A nanobody against arsenate reductase

The target was arsenate reductase from Actinocatenispora sera, or a domain of it: MTSWVPGACTLPTVDQPLRQAEFDDVFAESGRCVERTADTAVRVEFEPAAAVAARLADLAMRECSCCSFFGFTLRMSDGRLLLDVEVPAAHLPVLDALAARATSAIPGARA

The starting binder was this nanobody, numbered sequentially rather than by an antibody scheme: QVQLVESGGGLVQAGGSLRLSCAASGRTSSIIVVGWFRQAPGKEREFVAVVSWRRDGTDYAHSVKGRFTISRDNAKNTVYLQMNSLKPEDTAVYYCAVAAIGEFGSTERYWGQGTQVTVSS

The predicted pose of the binder on its target:
Amino acid sequence: MTSWVPGACTLPTVDQPLRQAEFDDVFAESGRCVERTADTAVRVEFEPAAAVAARLADLAMRECSCCSFFGFTLRMSDGRLLLDVEVPAAHLPVLDALAARATSAIPGARA
Amino acid sequence: QVQLVESGGGLVQAGGSLRLSCAASGRTSSIIVVGWFRQAPGKEREFVAVVSWRRDGTDYAHSVKGRFTISRDNAKNTVYLQMNSLKPEDTAVYYCAVAAIGEFGSTERYWGQGTQVTVSS
Repeated sequence: MTSWVPGACTLPTVDQPLRQAEFDDVFAESGRCVERTADTAVRVEFEPAAAVAARLADLAMRECSCCSFFGFTLRMSDGRLLLDVEVPAAHLPVLDALAARATSAIPGARA
Repeated sequence: QVQLVESGGGLVQAGGSLRLSCAASGRTSSIIVVGWFRQAPGKEREFVAVVSWRRDGTDYAHSVKGRFTISRDNAKNTVYLQMNSLKPEDTAVYYCAVAAIGEFGSTERYWGQGTQVTVSS
């Protein structure tokens, strides 16, 4: 697999096929919308179900373990389930790739 | 959960072909992706090919692209790896692996026991 990230990441996230397929699946099955909340931040809203939250926490933790520049925040409040993804400016191409995959996978977000 | 049985390995001369099969059983509706990986003696396991179970999509390691083809048959719960133009460096134990959605929503991974492929020069 070709790495697109600096030496701080031990495995390329968007190029790792199984991990990418896992994110694609949760976006497609449970994602509701994607919003770029800042140059360096993306928010994805999901169906607010316990199984979805557990899945997101699992994926986010595994991703942080290999790519420590990711900041993930999982918010469960007001009947909403939100995943915020932040990166330093040096890693914007990685965030762009993640946002593009979420947009492509979430029904209706591609409009 | 999911049980995986690989088959189709063996000894083949360089330039030859083999077709590996990975038969899945158990909670197969929970599978989201199936991949092939390989490990040669003294080396770390490496990615070979992957196919999405629920959506369109395949991907390949650069070293096998154009020579290997992954395919699936959901009716038979089976994934295939067609390996053509085999080289001695393709010699390895080939493993089938799945990522599946667990009972409580976490992602679970299951591995087969592997099948040996030996390519003689």

The site was largely helical. It offered acidic side chains (Asp15, Glu22, Asp25, Glu29, Asp58), basic ones (Arg19, Arg55, Arg62) and nonpolar ones such as Leu18, Ala21 and Leu59. All structures here were computed, and every binding outcome is a prediction from a modelled interface, not a measurement. Each candidate was built on the baseline, the best design so far, and compared with it.

The first candidate carried Ile32Arg in CDR1, and predicted binding improved. Isoleucine had rested against the target's Glu22 and Asp25. Arginine formed a salt bridge with Asp25, while the binder's Arg54 switched from Asp25 to Glu29. Pairing with the acid apparently outweighed approaching the target's positive Arg55. This became the baseline.

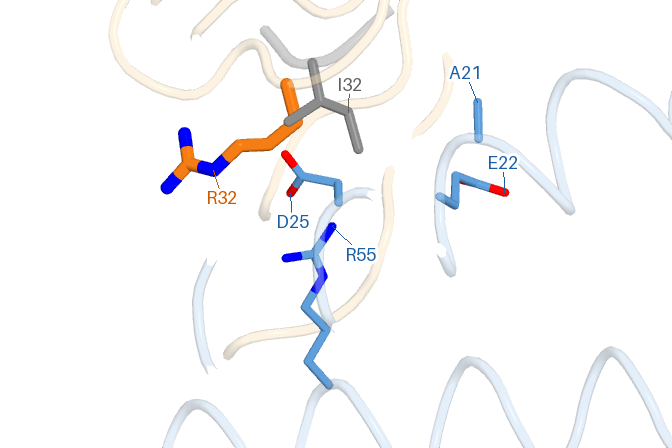
Ile32Arg beside Glu22, Asp25 and Arg55, with the old side chain gray, the new one orange and target residues blue. Only one of the repeated predictions is pictured each time, with dashes for its possible hydrogen bonds; some don't hold up in repeat predictions, and the text doesn't count them.

Asp59Pro in CDR2, with Arg109Lys in CDR3, reduced predicted binding. Asp59 had only grazed the target, and proline made no lasting contact. Arg109 had bridged to the target's Asp15 and Glu22, whereas lysine kept Asp15 but lost Glu22. Arginine's broader charged group may span these acids better, though the proline could also have contributed. Neither substitution was kept.

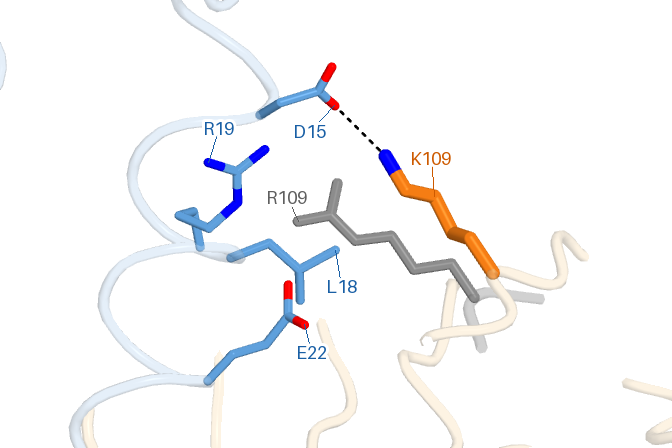
Arg109Lys with the target's Asp15, Leu18, Arg19 and Glu22.

With Arg54Lys in CDR2 and Gly105Tyr in CDR3, predicted binding was essentially unchanged. Lysine gave up the salt bridge to the target's Glu29, while tyrosine lay against Ala51 and Ala54. The effects may have cancelled, or both may have been small. The baseline stayed.

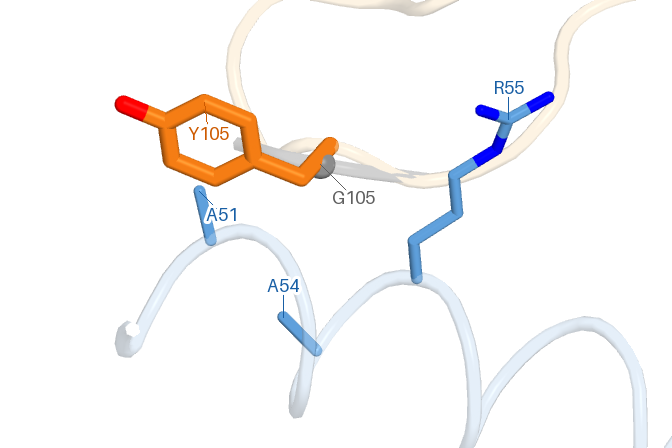
Gly105Tyr near the target's Ala51, Ala54 and Arg55.

Next came Ala99Thr and Thr107Tyr, both in CDR3, and predicted affinity rose. Thr99 added a hydrogen bond to the target's Glu22, which alanine had merely touched. Thr107 had hydrogen-bonded to Asp58 and Arg62. Tyrosine gave up Asp58 but packed among Glu22, Asp25, Arg55 and Leu59, hydrogen-bonding to Asp25 and the backbone of Glu22 and Val26. The ring seemed to fill space between the helices, although the credit could not be divided. Both substitutions entered the baseline.

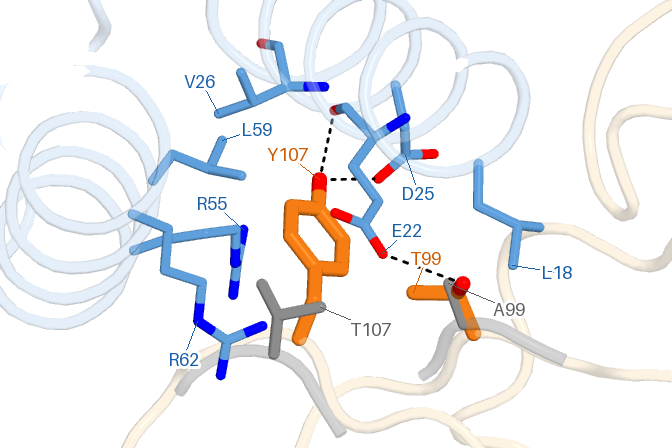
Thr107Tyr and Ala99Thr among the target's Glu22, Asp25, Val26, Arg55 and Leu59.

Phe104Leu in CDR3 left predicted affinity about level. Either side chain only brushed the target's Ala54, so there was probably little to gain or lose. Phenylalanine remained.

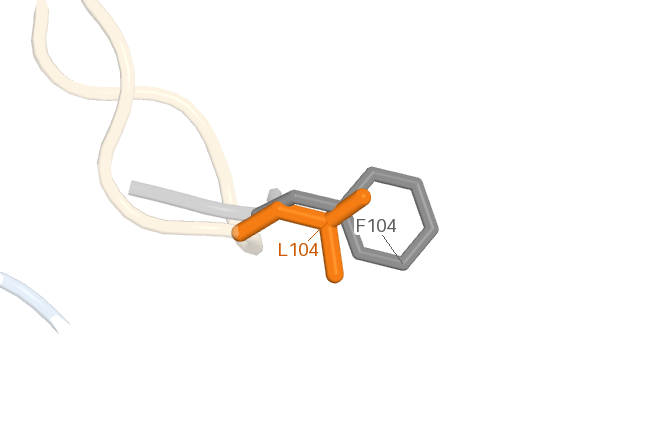
Phe104Leu, with no target residue close enough to be drawn.

Arg32Ile together with Tyr107Val made the modelled interaction much weaker. Isoleucine could not keep the salt bridge to the target's Asp25, though the binder's Arg54 returned to that acid. Valine sat against Asp58, Leu59 and Arg62, losing tyrosine's contacts with Glu22, Asp25 and Val26. Both losses probably mattered, and the candidate was dropped.

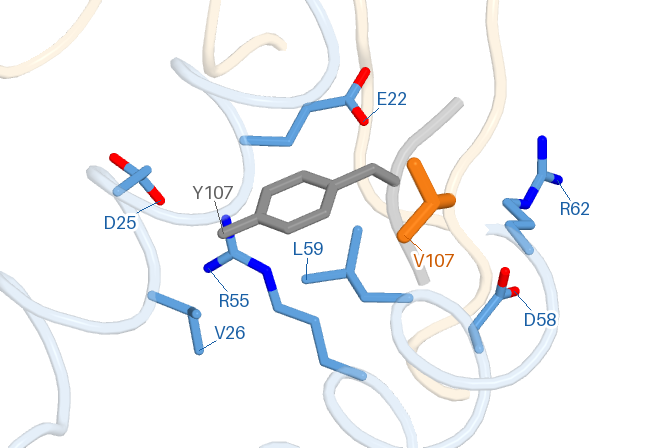
Tyr107Val with the target's Glu22, Asp25, Asp58, Leu59 and Arg62.

The candidate with Gly105Tyr and Arg109Gly was less likely to bind, by the model. Tyr105 touched the target's Ala51 and kept the backbone hydrogen bond to Arg55. Glycine at 109 surrendered the salt bridges to Asp15 and Glu22 and the packing on Leu18. Since Tyr105 had been tolerated earlier, the missing arginine was the likelier cause. The baseline held.

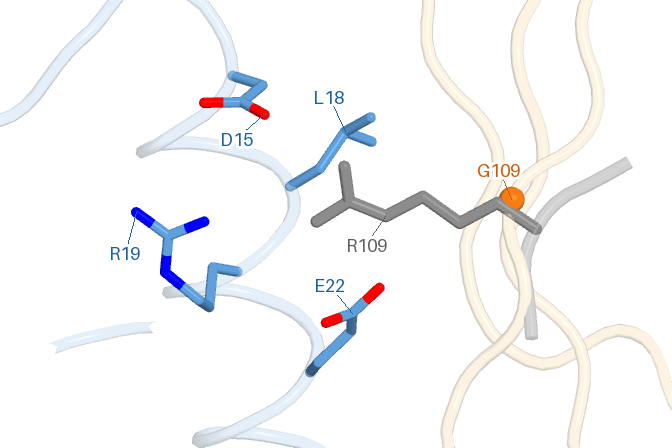
Arg109Gly opposite the target's Asp15, Leu18, Arg19 and Glu22.

Predicted affinity fell sharply with Arg54Gln and Tyr107Val. Glutamine lost the salt bridge to the target's Glu29, and valine again failed to reach Glu22 and Asp25. The binder's Gly105 and Ser106 also lost their contacts with Arg55 and Asp58. Losing the Glu29 bridge had been tolerated before, which pointed to valine. The pair was discarded.

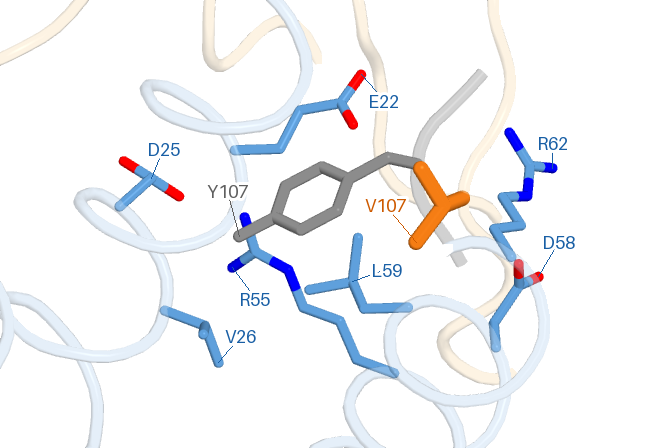
Tyr107Val near the target's Glu22, Asp25, Arg55, Asp58 and Leu59.

Arg55Asn in CDR2 and Ser106Asp in CDR3 weakened the modelled interaction. The binder's Arg55 had packed on the target's Ala28 and paired with Glu29. The shorter asparagine did neither, though the binder's Arg32 picked up Glu29. Asp106 still touched the target's Asp58, but now set like charges together. Either change could explain the decline, and neither was retained.

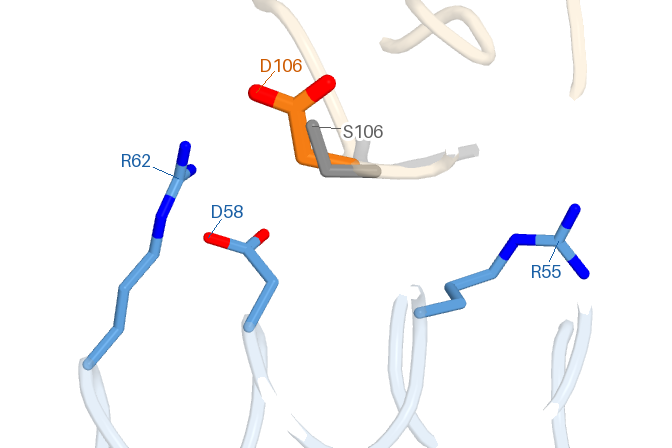
Ser106Asp beside the target's Arg55, Asp58 and Arg62.

With Thr99Leu and Tyr107His, predicted binding was greatly reduced. Leucine touched the target's Leu18, Ala21 and Glu22 but could not hydrogen-bond to Glu22. Histidine kept the bond to Asp25, yet lost Leu59 and the bonds to the target's backbone. A smaller ring and a bulky nonpolar group beside an acid were both plausible costs. The baseline stood.

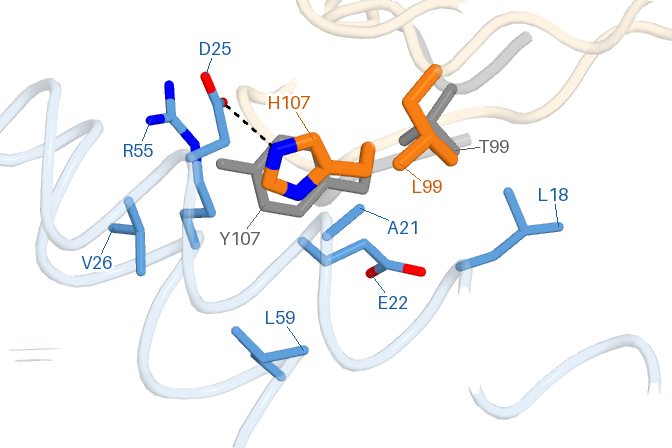
Tyr107His and Thr99Leu with the target's Leu18, Ala21, Glu22, Asp25 and Leu59.

Gly105Gln alone made no real difference to predicted binding. Glutamine preserved the backbone hydrogen bond to the target's Arg55, added one from its side chain, and lay against Ala51 and Ala54. These extra contacts brought no evident benefit, so glycine stayed.

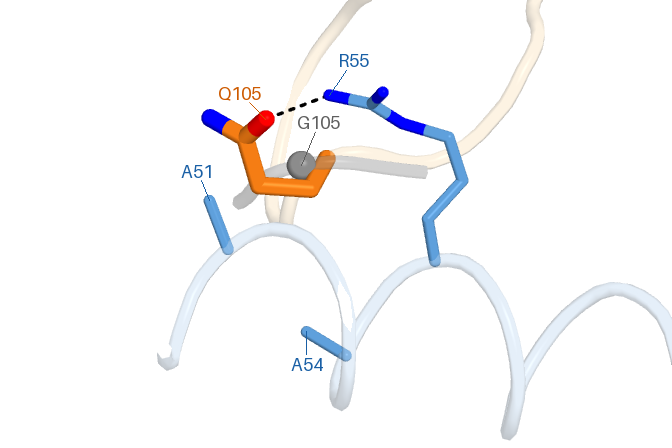
Gly105Gln against the target's Ala51, Ala54 and Arg55.

Val33Glu in CDR1, combined with Gly105Leu, made binding far less likely, by the model. The binder could no longer be placed reliably, so there were no new contacts to read. Val33 had rested on the target's Ala21, and an acid there would probably sit poorly near Glu22 and Asp25. Position 105 had accepted large side chains, making glutamate the stronger suspect. Both were set aside.

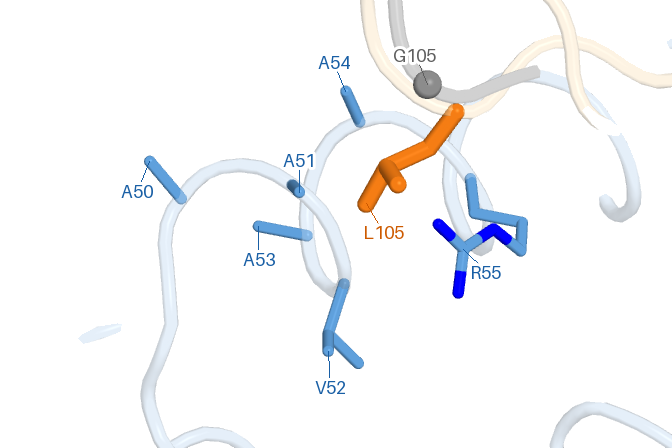
Gly105Leu laid onto the earlier design's pose, near the target's Ala51, Ala54 and Arg55.

Thr99Lys on its own caused a large fall in predicted affinity. Lysine replaced threonine's hydrogen bond to the target's Glu22 with a salt bridge, but it approached the positive Arg62, and the binder's Arg109 lost its own bridge to Glu22. The new charge apparently displaced an existing partner in a crowded spot. Threonine was kept.

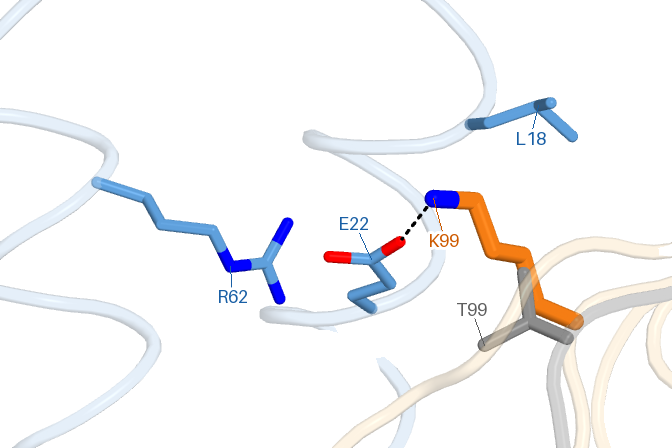
Thr99Lys among the target's Leu18, Glu22 and Arg62.

The modelled interaction was also much weaker with Val33Tyr and Arg55Leu, and no trustworthy pose emerged. Tyrosine may have been too bulky where valine met the target's Ala21, and leucine could offer no polar partner to Glu29. Both explanations remained conjecture, and the baseline was unaltered.

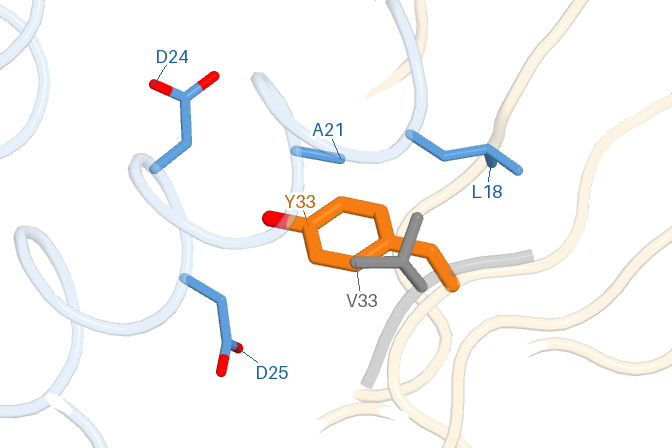
Val33Tyr near the target's Leu18, Ala21, Asp24 and Asp25.

Arg54Leu with Gly105Glu left predicted binding about where it was. Glu105 traded the backbone hydrogen bond to the target's Arg55 for a salt bridge. The binder's Leu54 and Arg55 made no bridge to Glu29, but its Arg32 took over that role, which may explain why Arg54 seemed dispensable. The pair was not adopted.

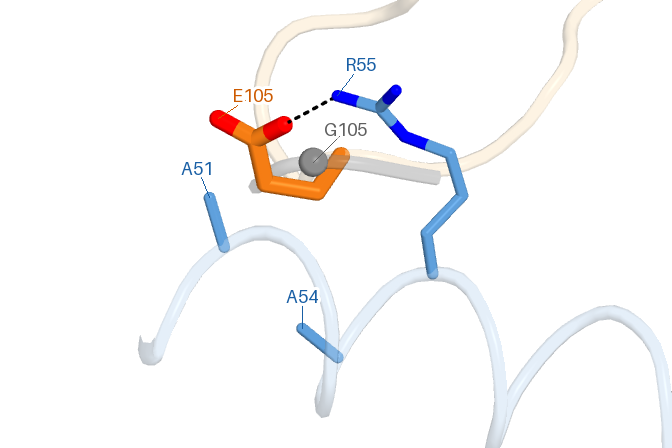
Gly105Glu with the target's Ala51, Ala54 and Arg55.

For Ser106Glu and Tyr107Phe, predicted affinity held roughly steady. Glutamate touched the target's Asp58, as serine had. Phenylalanine lost tyrosine's hydrogen bonds but still packed among Glu22, Asp25, Arg55 and Leu59. Unless glutamate compensated, the ring's fit mattered more than its hydroxyl. The baseline remained.

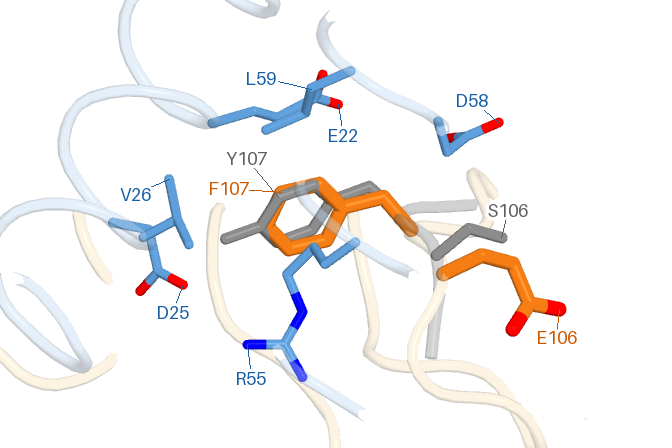
Tyr107Phe and Ser106Glu with the target's Glu22, Asp25, Arg55, Asp58 and Leu59.

Arg32Ser, with Val50Glu in CDR2, reduced predicted binding severely and left the pose uncertain. Serine removed the charge that had paired with the target's Asp25. Glutamate replaced a valine that lightly touched Ala21, presumably bringing negative charge toward an already acidic helix. Neither was carried forward.

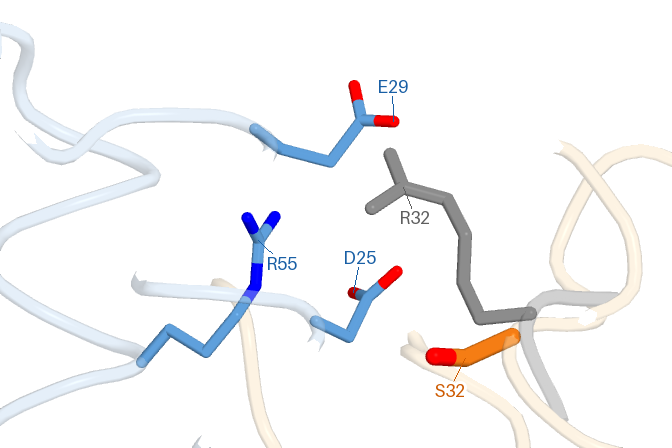
Arg32Ser laid onto the earlier design's pose, beside the target's Asp25, Glu29 and Arg55.

With Arg55Tyr and Ser106Thr, the modelled interaction grew stronger. Tyrosine kept the contact with the target's Ala28 and exchanged the Glu29 salt bridge for packing and a hydrogen bond. Threonine kept Asp58 and also reached Ala54. Each appeared to cover more surface without adding charge, though neither was tested alone. Both joined the baseline.

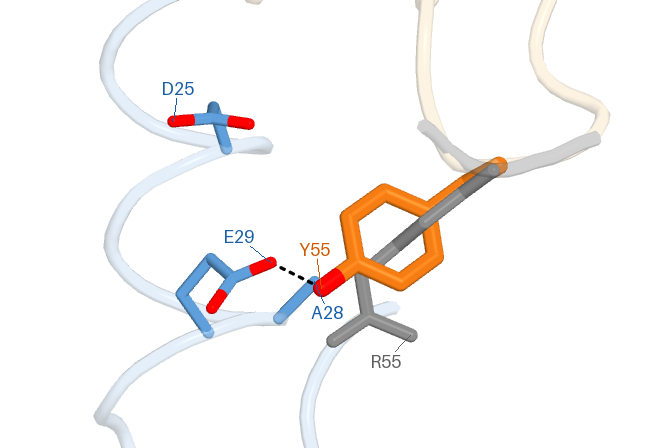
Arg55Tyr against the target's Asp25, Ala28 and Glu29.

That candidate was the best overall, with a confidently modelled interface and predicted binding far better than the start. It carried Ile32Arg, Arg55Tyr, Ala99Thr, Ser106Thr and Thr107Tyr: QVQLVESGGGLVQAGGSLRLSCAASGRTSSIRVVGWFRQAPGKEREFVAVVSWRYDGTDYAHSVKGRFTISRDNAKNTVYLQMNSLKPEDTAVYYCAVTAIGEFGTYERYWGQGTQVTVSS

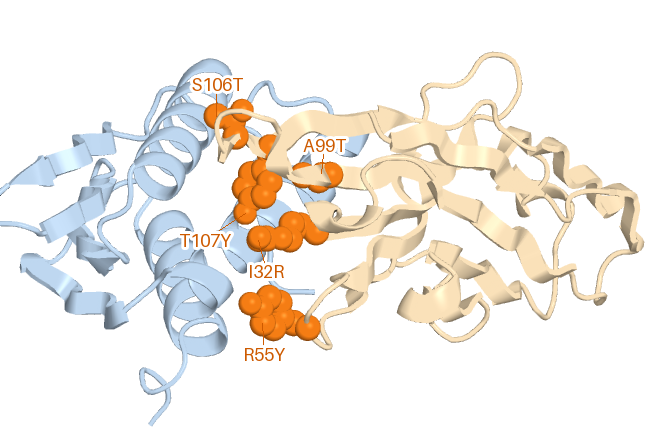
The final complex, with the target pale blue, the binder pale orange and side chains that differ from the start as orange spheres.

For this target, the predictions favor arginine at binder position 32 to meet Asp25, and arginine at 109 to span Asp15 and Glu22. They favor a large aromatic ring at 107, tyrosine or phenylalanine, among the target's Glu22, Asp25, Arg55 and Leu59, and a small, neutral hydrogen-bonding residue such as threonine at 99. Tyrosine at 55 and threonine at 106 were favored as a pair. Valine at 33 and the framework's Phe37 and Phe47 supplied nonpolar contact with the target's stretch from Val14 to Ala21, while binder positions 54, 104 and 105 looked tolerant.

The clearest thing to avoid is lysine at 99, despite its salt bridge. On the evidence of paired substitutions, the predictions also disfavor shrinking 107, replacing Arg32 or Arg109, putting acid or bulk at 33, and putting acid at 50.